Interviewer: The target is acyloxyacyl hydrolase from unclassified Pelagibacteraceae: MKKYLLSLIIFVLSSNITISANSYSIFGGTYDYDDDNTTNLFGLNYHISNSEIDLINILTINPVIGGFITAESAYMFYGGFETNIGADSIYLNLSSSAGIYSNGDGKDLGNALQFKSEVNLFYSISKESRFGIGSHHISNAGLNSVNPGTNNYYLIYNRNF

The starting design is a 91-residue minibinder: FLFLFFFGNDPVAHLKDAIDVLKDVIKYFRKQKAEADDEEAKIISKRIKKARVLLRFAKIDLRALKRLRRAARRAERRRRRGGGGRRRRRR

Co-folded model of the target and the binder:
Amino acid sequence: MKKYLLSLIIFVLSSNITISANSYSIFGGTYDYDDDNTTNLFGLNYHISNSEIDLINILTINPVIGGFITAESAYMFYGGFETNIGADSIYLNLSSSAGIYSNGDGKDLGNALQFKSEVNLFYSISKESRFGIGSHHISNAGLNSVNPGTNNYYLIYNRNF
Amino acid sequence: FLFLFFFGNDPVAHLKDAIDVLKDVIKYFRKQKAEADDEEAKIISKRIKKARVLLRFAKIDLRALKRLRRAARRAERRRRRGGGGRRRRRR
């Protein structure tokens, strides 16, 4: 774990790419992959590049908002920040978000406030579009003693507008 | 909470690890800077500055998360002990 984290941090600090246009993502896949509550999910993200936050002047980060719904009527709305690492043609997209979750008929995650950690691997189809695979983990970060979390995996498409 | 990036349910442990790694990264870059010519030293200095900013945010996130968890757990204990609020019942 620490060795991979060390390598990731050095890589991020040594290369960072900027996507200079607003974009949207659509994603679909599997909610709660390794558990009894596995179901389908579908979601949307909006990526805000032209309102770039000059938070640290050194690392390009951008706001992102989004949400997903599952086939069991669970849903989450969230907002956070993302960064991109790699080359223009193939890159990692990393983000951290907080949001409000409702379990519907699906998995009870312990409370409404949840945190989402996400990694996507994108391959550029054109200057305006990219396709990828992604994963995110959702957890209430121990704010409730009941904190089962969930791991989700999906295909993702991102396009400039 | 820029550094709540983790794929497990124990973010405090992950933040502590990230802080330790960031300290080691800064040490590594300082060693490289001491051996670099003037132009490379400028590049490495920017990397050190990035790492220091990330370290500061990771520490802030860790403190905030610990405070939130303590407050949430105190509220949960009072609710269970006091019996005065609504009880969560079985579904």
């Amino acid at each position: 774990m620490k060795k991979y984290l060390l390598s990731l941090i050095i890589f991020v600090l040594s290369s960072n790419i900027t996507i200079s246009a607003n974009s949207y993502s659509i994603f679909g896949g599997t909610y709660d992959y390794d558990d009894d509550n596995t179901t389908n999910l579908f979601g949307l993200n909006y990526h805000i590049s032209n309102s770039e936050i000059d938070l640290i002047n050194i690392l390009t980060i951008n706001p992102v908002i989004g949400g997903f719904i599952t086939a069991e009527s669970a849903y989450m709305f969230y907002g956070g920040f993302e960064t991109n690492i790699g080359a223009d043609s193939i890159y990692l997209n990393l983000s951290s978000s907080a949001g409000i979750y409702s379990n519907g008929d699906g998995k009870d995650l312990g409370n409404a406030l949840q945190f989402k950690s996400e990694v996507n691997l994108f391959y550029s189809i054109s200057k305006e579009s990219r396709f990828g695979i992604g994963s995110h983990h959702i957890s209430n970060a121990g704010l409730n003693s009941v904190n089962p979390g969930t791991n989700n995996y999906y295909l993702i498409y991102n396009r400039n507008f | 909470f820029l550094f709540l990036f983790f794929f497990g349910n124990d973010p405090v442990a992950h933040l502590k690890d990230a802080i330790d790694v960031l300290k080691d990264v800064i040490k590594y870059f300082r060693k490289q800077k001491a051996e670099a010519d003037d132009e490379e030293a400028k590049i490495i200095s920017k990397r050190i500055k990035k790492a220091r900013v990330l370290l500061r945010f990771a520490k802030i996130d860790l403190r905030a998360l610990k405070r939130l968890r303590r407050a949430a757990r105190r509220a949960e204990r009072r609710r269970r002990r006091g019996g005065g609020g609504r009880r969560r019942r079985r579904r």

How does it sit?

Designer: Its N-terminal loop lies along the target's strands, making backbone hydrogen bonds to Ser96, Ser117 and His137. Helix 1 meets the target's N-terminal helix, while helix 2 reaches target Ile58, Leu143 and Ser145. Every structure and effect on binding here is predicted, not measured. Each mutant is built on and compared with the best design so far, the template.

Interviewer: What does p.Leu4Phe/p.Ala18Gln/p.Asp20Glu do?

Designer: It ranks about the same, so the template stays. Originally, Leu4 touches target Phe115 and Asp20 pairs with target Lys2. The mutant's pose is too uncertain to compare.

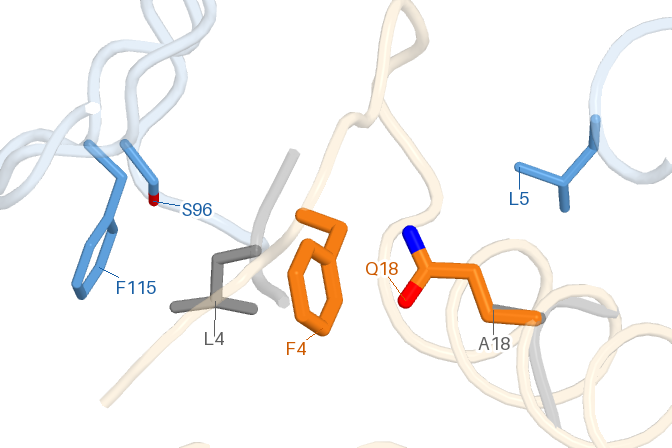
p.Leu4Phe/p.Ala18Gln overlaid on the earlier pose near target Leu5, Ser96 and Phe115, with old side chains gray, new ones orange and target residues blue. Only one of the repeated predictions is pictured each time, with dashes for its possible hydrogen bonds; a bond that most other predictions lack is treated as absent in the text.

Interviewer: And p.Asp20Ser/p.Val25Ile/p.Lys49Trp?

Designer: Predicted binding is essentially unchanged. The salt bridge to target Lys2 goes, position 25 shifts from target Leu6 to Ile9, and Trp49 finds target Ile56. Losses and gains may cancel.

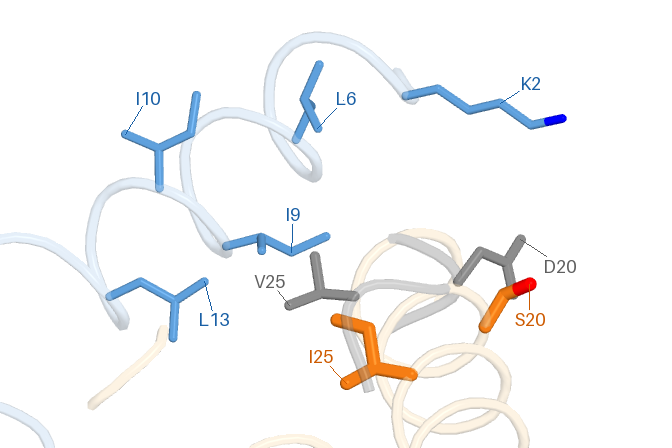
p.Asp20Ser/p.Val25Ile beside target Lys2, Leu6 and Ile9.

Interviewer: What about p.Phe7Trp/p.Val21Ser/p.Arg47Tyr?

Designer: It ranks higher and becomes the template. In the loop, Trp7 keeps phenylalanine's strand contacts, adds target Ser135 and hydrogen-bonds to target Asn151, which an indole NH permits. On helix 2, Tyr47 rests against target Leu13 and bonds to Ser14. Ser21 touches less than valine did, so the aromatics plausibly help, though neither is isolated.

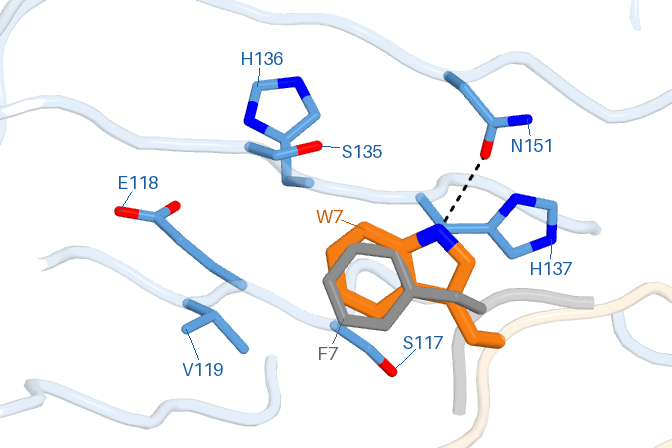
p.Phe7Trp among target Val119, Ser135, His137 and Asn151.

Interviewer: How does p.Asn9Asp/p.Arg69Gln/p.Arg80Ala fare?

Designer: The predicted effect is negative, and no reliable pose emerges. The template's Asn9 hydrogen-bonds to the backbone of target Asn147 and Pro148, and Arg80 to target Ser145. Aspartate lacks asparagine's side-chain donor, which may matter.

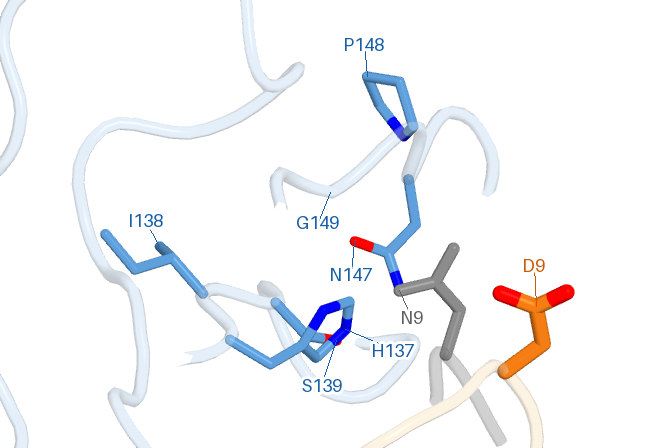
p.Asn9Asp near target His137, Asn147 and Pro148.

Interviewer: And p.Ala18Val/p.Arg69Gln?

Designer: Predicted binding is improved, and both changes carry forward. Arg69 only grazed the target loop, whereas glutamine's amide hydrogen-bonds to the backbone of target Ala141. Val18 has no stable contact but could contribute indirectly.

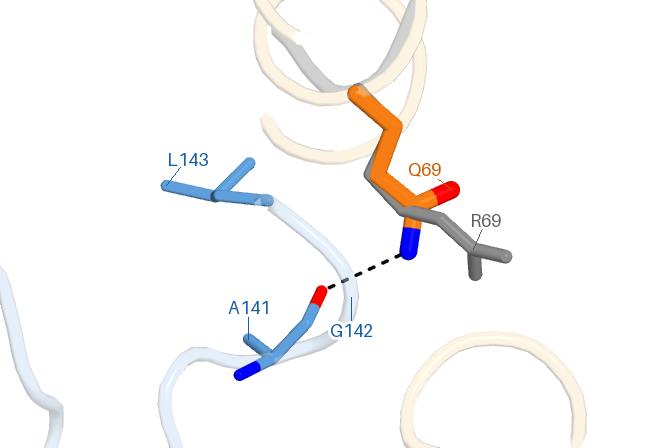
p.Arg69Gln beside target Ala141, Gly142 and Leu143.

Interviewer: What happens with p.Phe5Met/p.Phe6Tyr/p.Phe57Ile?

Designer: It ranks lower. Met5 keeps most strand contacts, while Tyr6 trades packing around target His137 and Ala141 for a hydrogen bond to Ser139, perhaps a poor exchange. Position 57 stays peripheral.

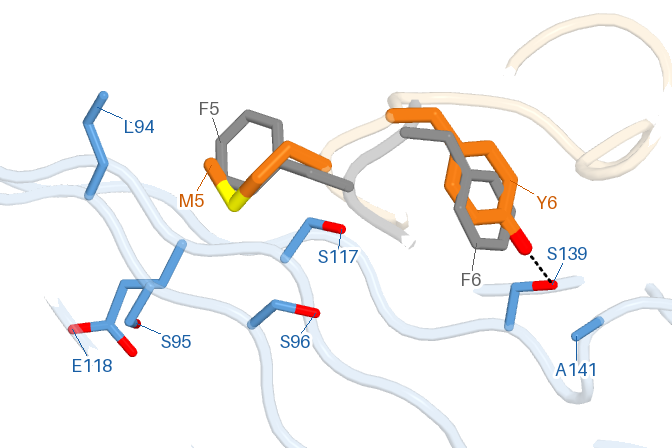
p.Phe5Met/p.Phe6Tyr near target Leu94, Ser117 and Ser139.

Interviewer: And p.Phe5Pro/p.Leu68Ala?

Designer: It is less likely to bind, by the model. Pro5 covers less of the strands, losing target Leu94, Ser95 and Glu118. Position 68 skims target Leu143 either way. Neither change can be blamed alone.

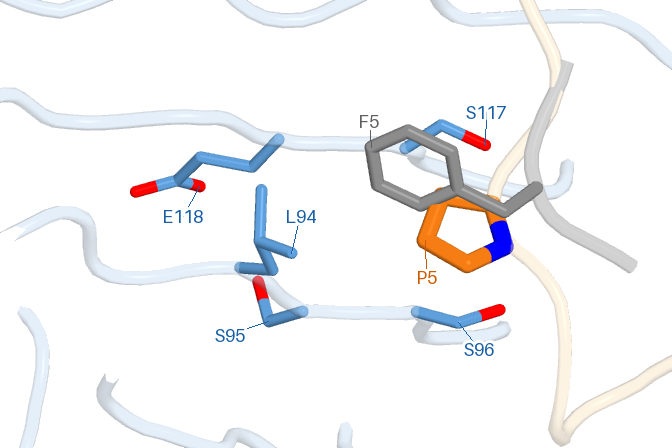
p.Phe5Pro against target Leu94, Ser96 and Ser117.

Interviewer: What of p.Pro11Val/p.Tyr28Met/p.Lys50Arg?

Designer: Predicted binding is sharply reduced, with no dependable pose. In the template, these positions touch target Ala141, Leu6 and Asn57 respectively, so separate anchors may be disturbed together.

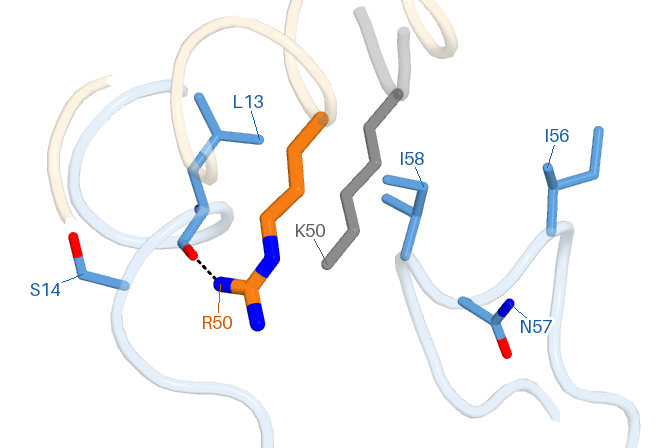
p.Lys50Arg near target Asn57 and Ile58.

Interviewer: And p.Phe5Pro/p.Val25Ala/p.Ala58Thr?

Designer: The predicted effect is positive, making this the template. Pro5 and Ala25 touch less than their predecessors, and Thr58 has no steady partner, so their contacts don't explain it. Elsewhere, Phe1 gains target Phe115 and Ala141. Proline's value may depend on its company.

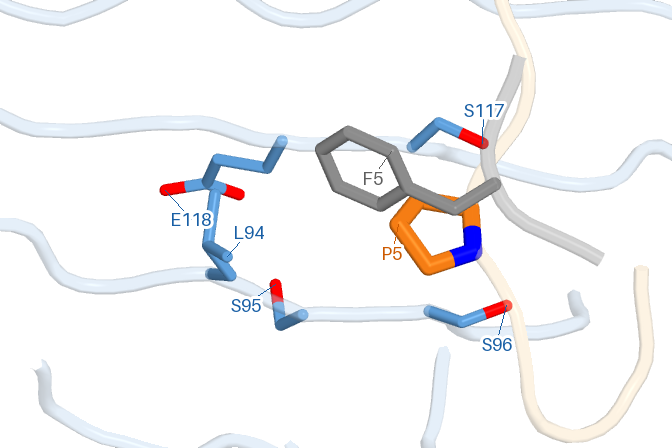
p.Phe5Pro beside target Leu94, Ser117 and Glu118.

Interviewer: How about p.Tyr47Lys/p.Lys49His?

Designer: It ranks far lower. Lys47 hardly reaches target Ser14, where tyrosine rested, and His49 lets go of target Ile58. Helix 2 seems to lose support.

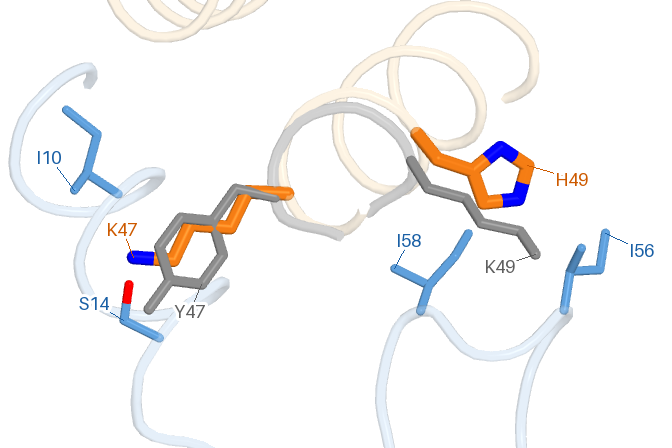
p.Tyr47Lys/p.Lys49His near target Ser14 and Ile58.

Interviewer: And p.Phe3Met/p.Phe6Gly?

Designer: The predicted effect is strongly negative. Position 3 has little contact either way, but Gly6 loses the packing against target Ser139 and Ala141 and the backbone bond to Ser117. Glycine's flexibility may loosen the loop.

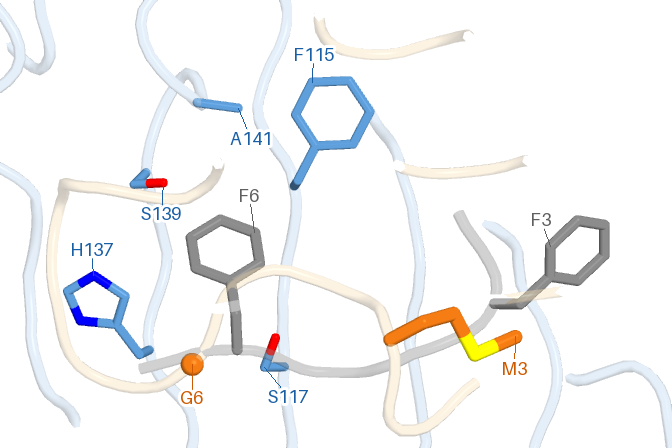
p.Phe3Met/p.Phe6Gly with target Ser117, Ser139 and Ala141.

Interviewer: What does p.Asn9Asp/p.Leu68Ala/p.Arg79Ala do?

Designer: Predicted binding is reduced. Leu68 packs against target Leu143 in this template, and the shorter alanine scarcely reaches it. Asp9 loses a faint contact with target Asn147, while position 79 stays unengaged.

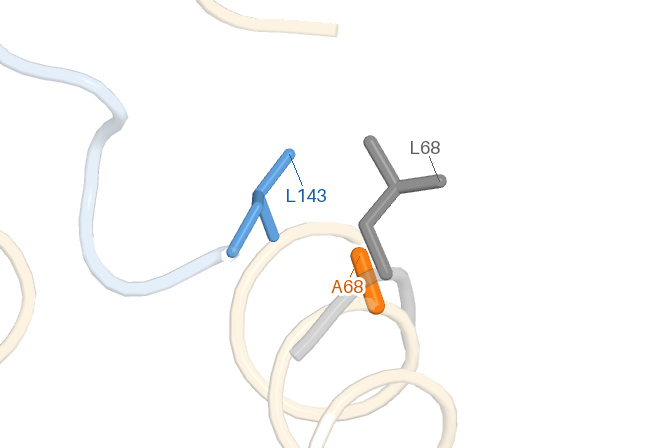
p.Leu68Ala beside target Leu143.

Interviewer: And p.Lys49Arg/p.Leu54Val/p.Ala72Gly?

Designer: It ranks lower. These helix 2 positions draw back from target Ile58, Leu59 and Leu143 respectively, thinning the hydrophobic contact. Glycine may also destabilize the helix.

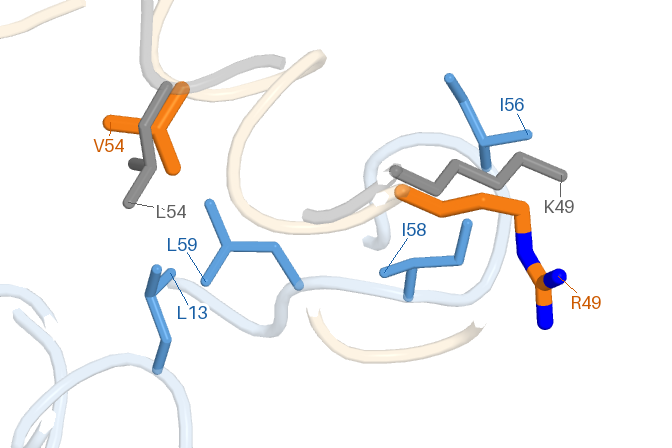
p.Lys49Arg/p.Leu54Val near target Leu13, Ile58 and Leu59.

Interviewer: What about p.Leu2Phe/p.Phe29Pro/p.Leu65Ile?

Designer: By the model, it is much less likely to bind. Pro29 gives up the ring's contacts with target Ile10 and Leu13 and, lacking a backbone NH, may distort helix 1. Positions 2 and 65 had only marginal contacts.

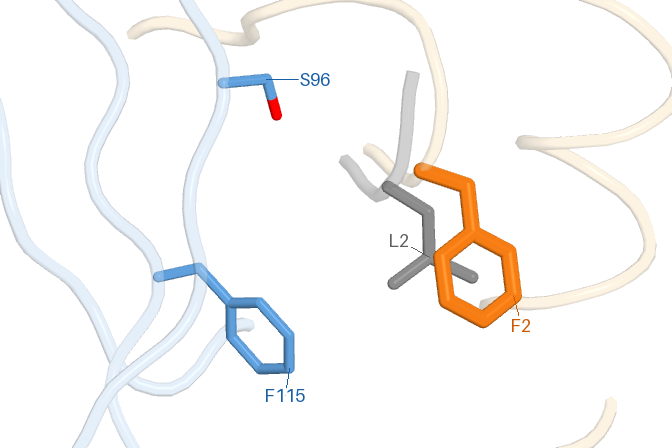
p.Leu2Phe near target Ser96 and Phe115.

Interviewer: And p.Leu2Val/p.Phe3Met/p.Asp24Glu?

Designer: The predicted effect is negative. Yet Val2 bonds to target Ser96, Met3 reaches target Ile61 and Thr83, and Glu24 meets target Leu6. Binder Phe1 and Phe6 lose contacts, but the balance offers no clear explanation.

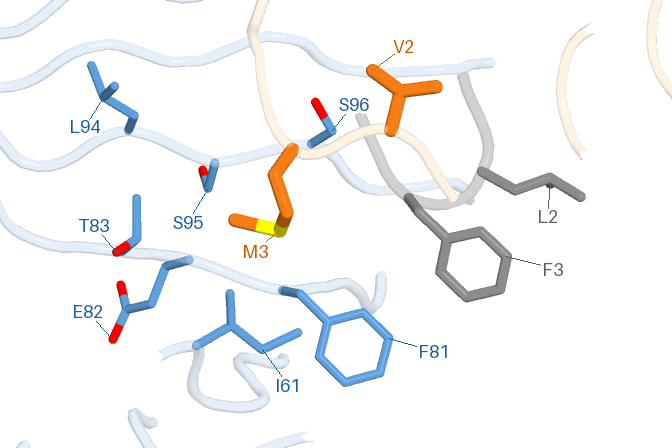
p.Leu2Val/p.Phe3Met near target Ile61, Thr83 and Ser96, with the old binder overlaid on the new pose.

Interviewer: How does p.Tyr47Phe/p.Ala51Pro fare?

Designer: Predicted binding is greatly reduced. Phe47 leaves target Ser14, and Pro51 leaves target Leu13. The missing hydroxyl, a proline within helix 2, or both could be responsible.

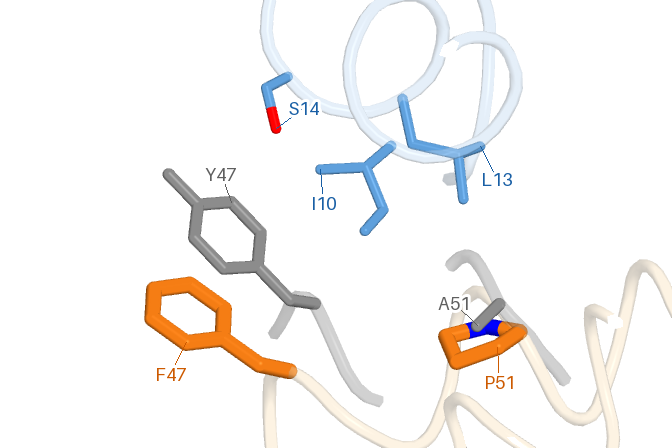
p.Tyr47Phe/p.Ala51Pro beside target Ile10, Leu13 and Ser14.

Interviewer: And p.Ala13Glu/p.Arg80Ala/p.Arg89Ala?

Designer: It is more likely to bind, by the model, and becomes the template. None of these helical positions holds the target before or after, so the effect looks indirect, perhaps through reduced positive charge. Elsewhere, Leu2 gains a backbone bond to target Ser96, and Leu4 settles against target Leu8 and Ile9.

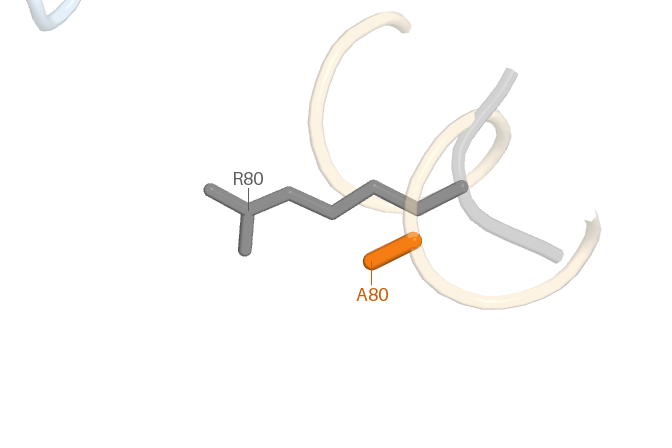
p.Arg80Ala, with no target residue near enough to draw.

Interviewer: What about p.Val18Ile/p.Asp20Tyr/p.Ala51Tyr?

Designer: It ranks far lower. The pose shifts, Ile18 loses target Leu5, and Tyr20 cannot keep the salt bridge to target Lys2. Tyr51 still touches target Leu13, but its bulk may displace the helix.

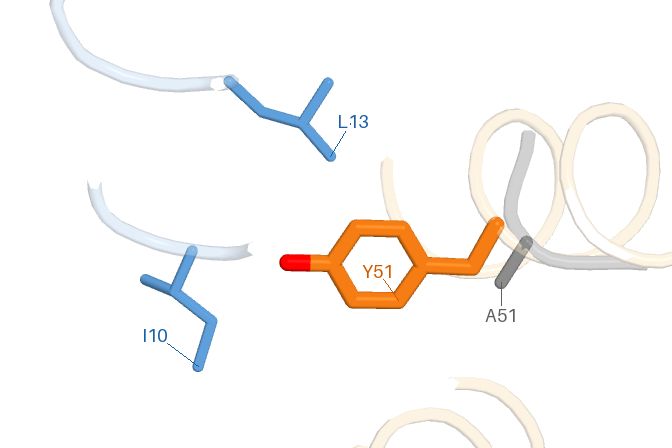
p.Ala51Tyr near target Ile10 and Leu13, with the old binder overlaid on the new pose.

Interviewer: Which design is best overall?

Designer: The one combining p.Phe7Trp/p.Val21Ser/p.Arg47Tyr, p.Ala18Val/p.Arg69Gln, p.Phe5Pro/p.Val25Ala/p.Ala58Thr and p.Ala13Glu/p.Arg80Ala/p.Arg89Ala. It ranks far higher than the start, with a confidently predicted interface: FLFLPFWGNDPVEHLKDVIDSLKDAIKYFRKQKAEADDEEAKIISKYIKKARVLLRFTKIDLRALKRLQRAARRAERRRARGGGGRRRARR

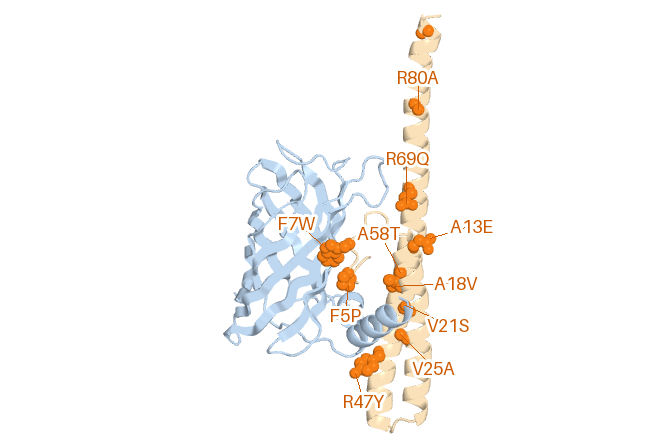
The final complex, with the target pale blue, the binder pale orange and side chains that differ from the start as orange spheres.

Interviewer: So what does this target want from a binder?

Designer: The predictions favor a loop hydrogen-bonded through its backbone to the target's strands, with phenylalanine at binder position 6, tryptophan at 7 and asparagine's amide at 9. Along the target's largely hydrophobic N-terminal helix, they favor the binder's aromatic Phe29 and Tyr47 and small Ala51. Binder Lys50 and Leu54 lie against target Leu59, while Gln69, Ala72 and Glu76 offer polar groups and compact packing to the target loop from Ala141 to Ser145. Binder Asp20 pairs with target Lys2, though one mutant loses that bridge without falling in rank.

They disfavor proline or glycine at the helical contacts, glycine at 6, aspartate at 9 and replacing Tyr47. Because the changes come in groups, each preference remains an inference.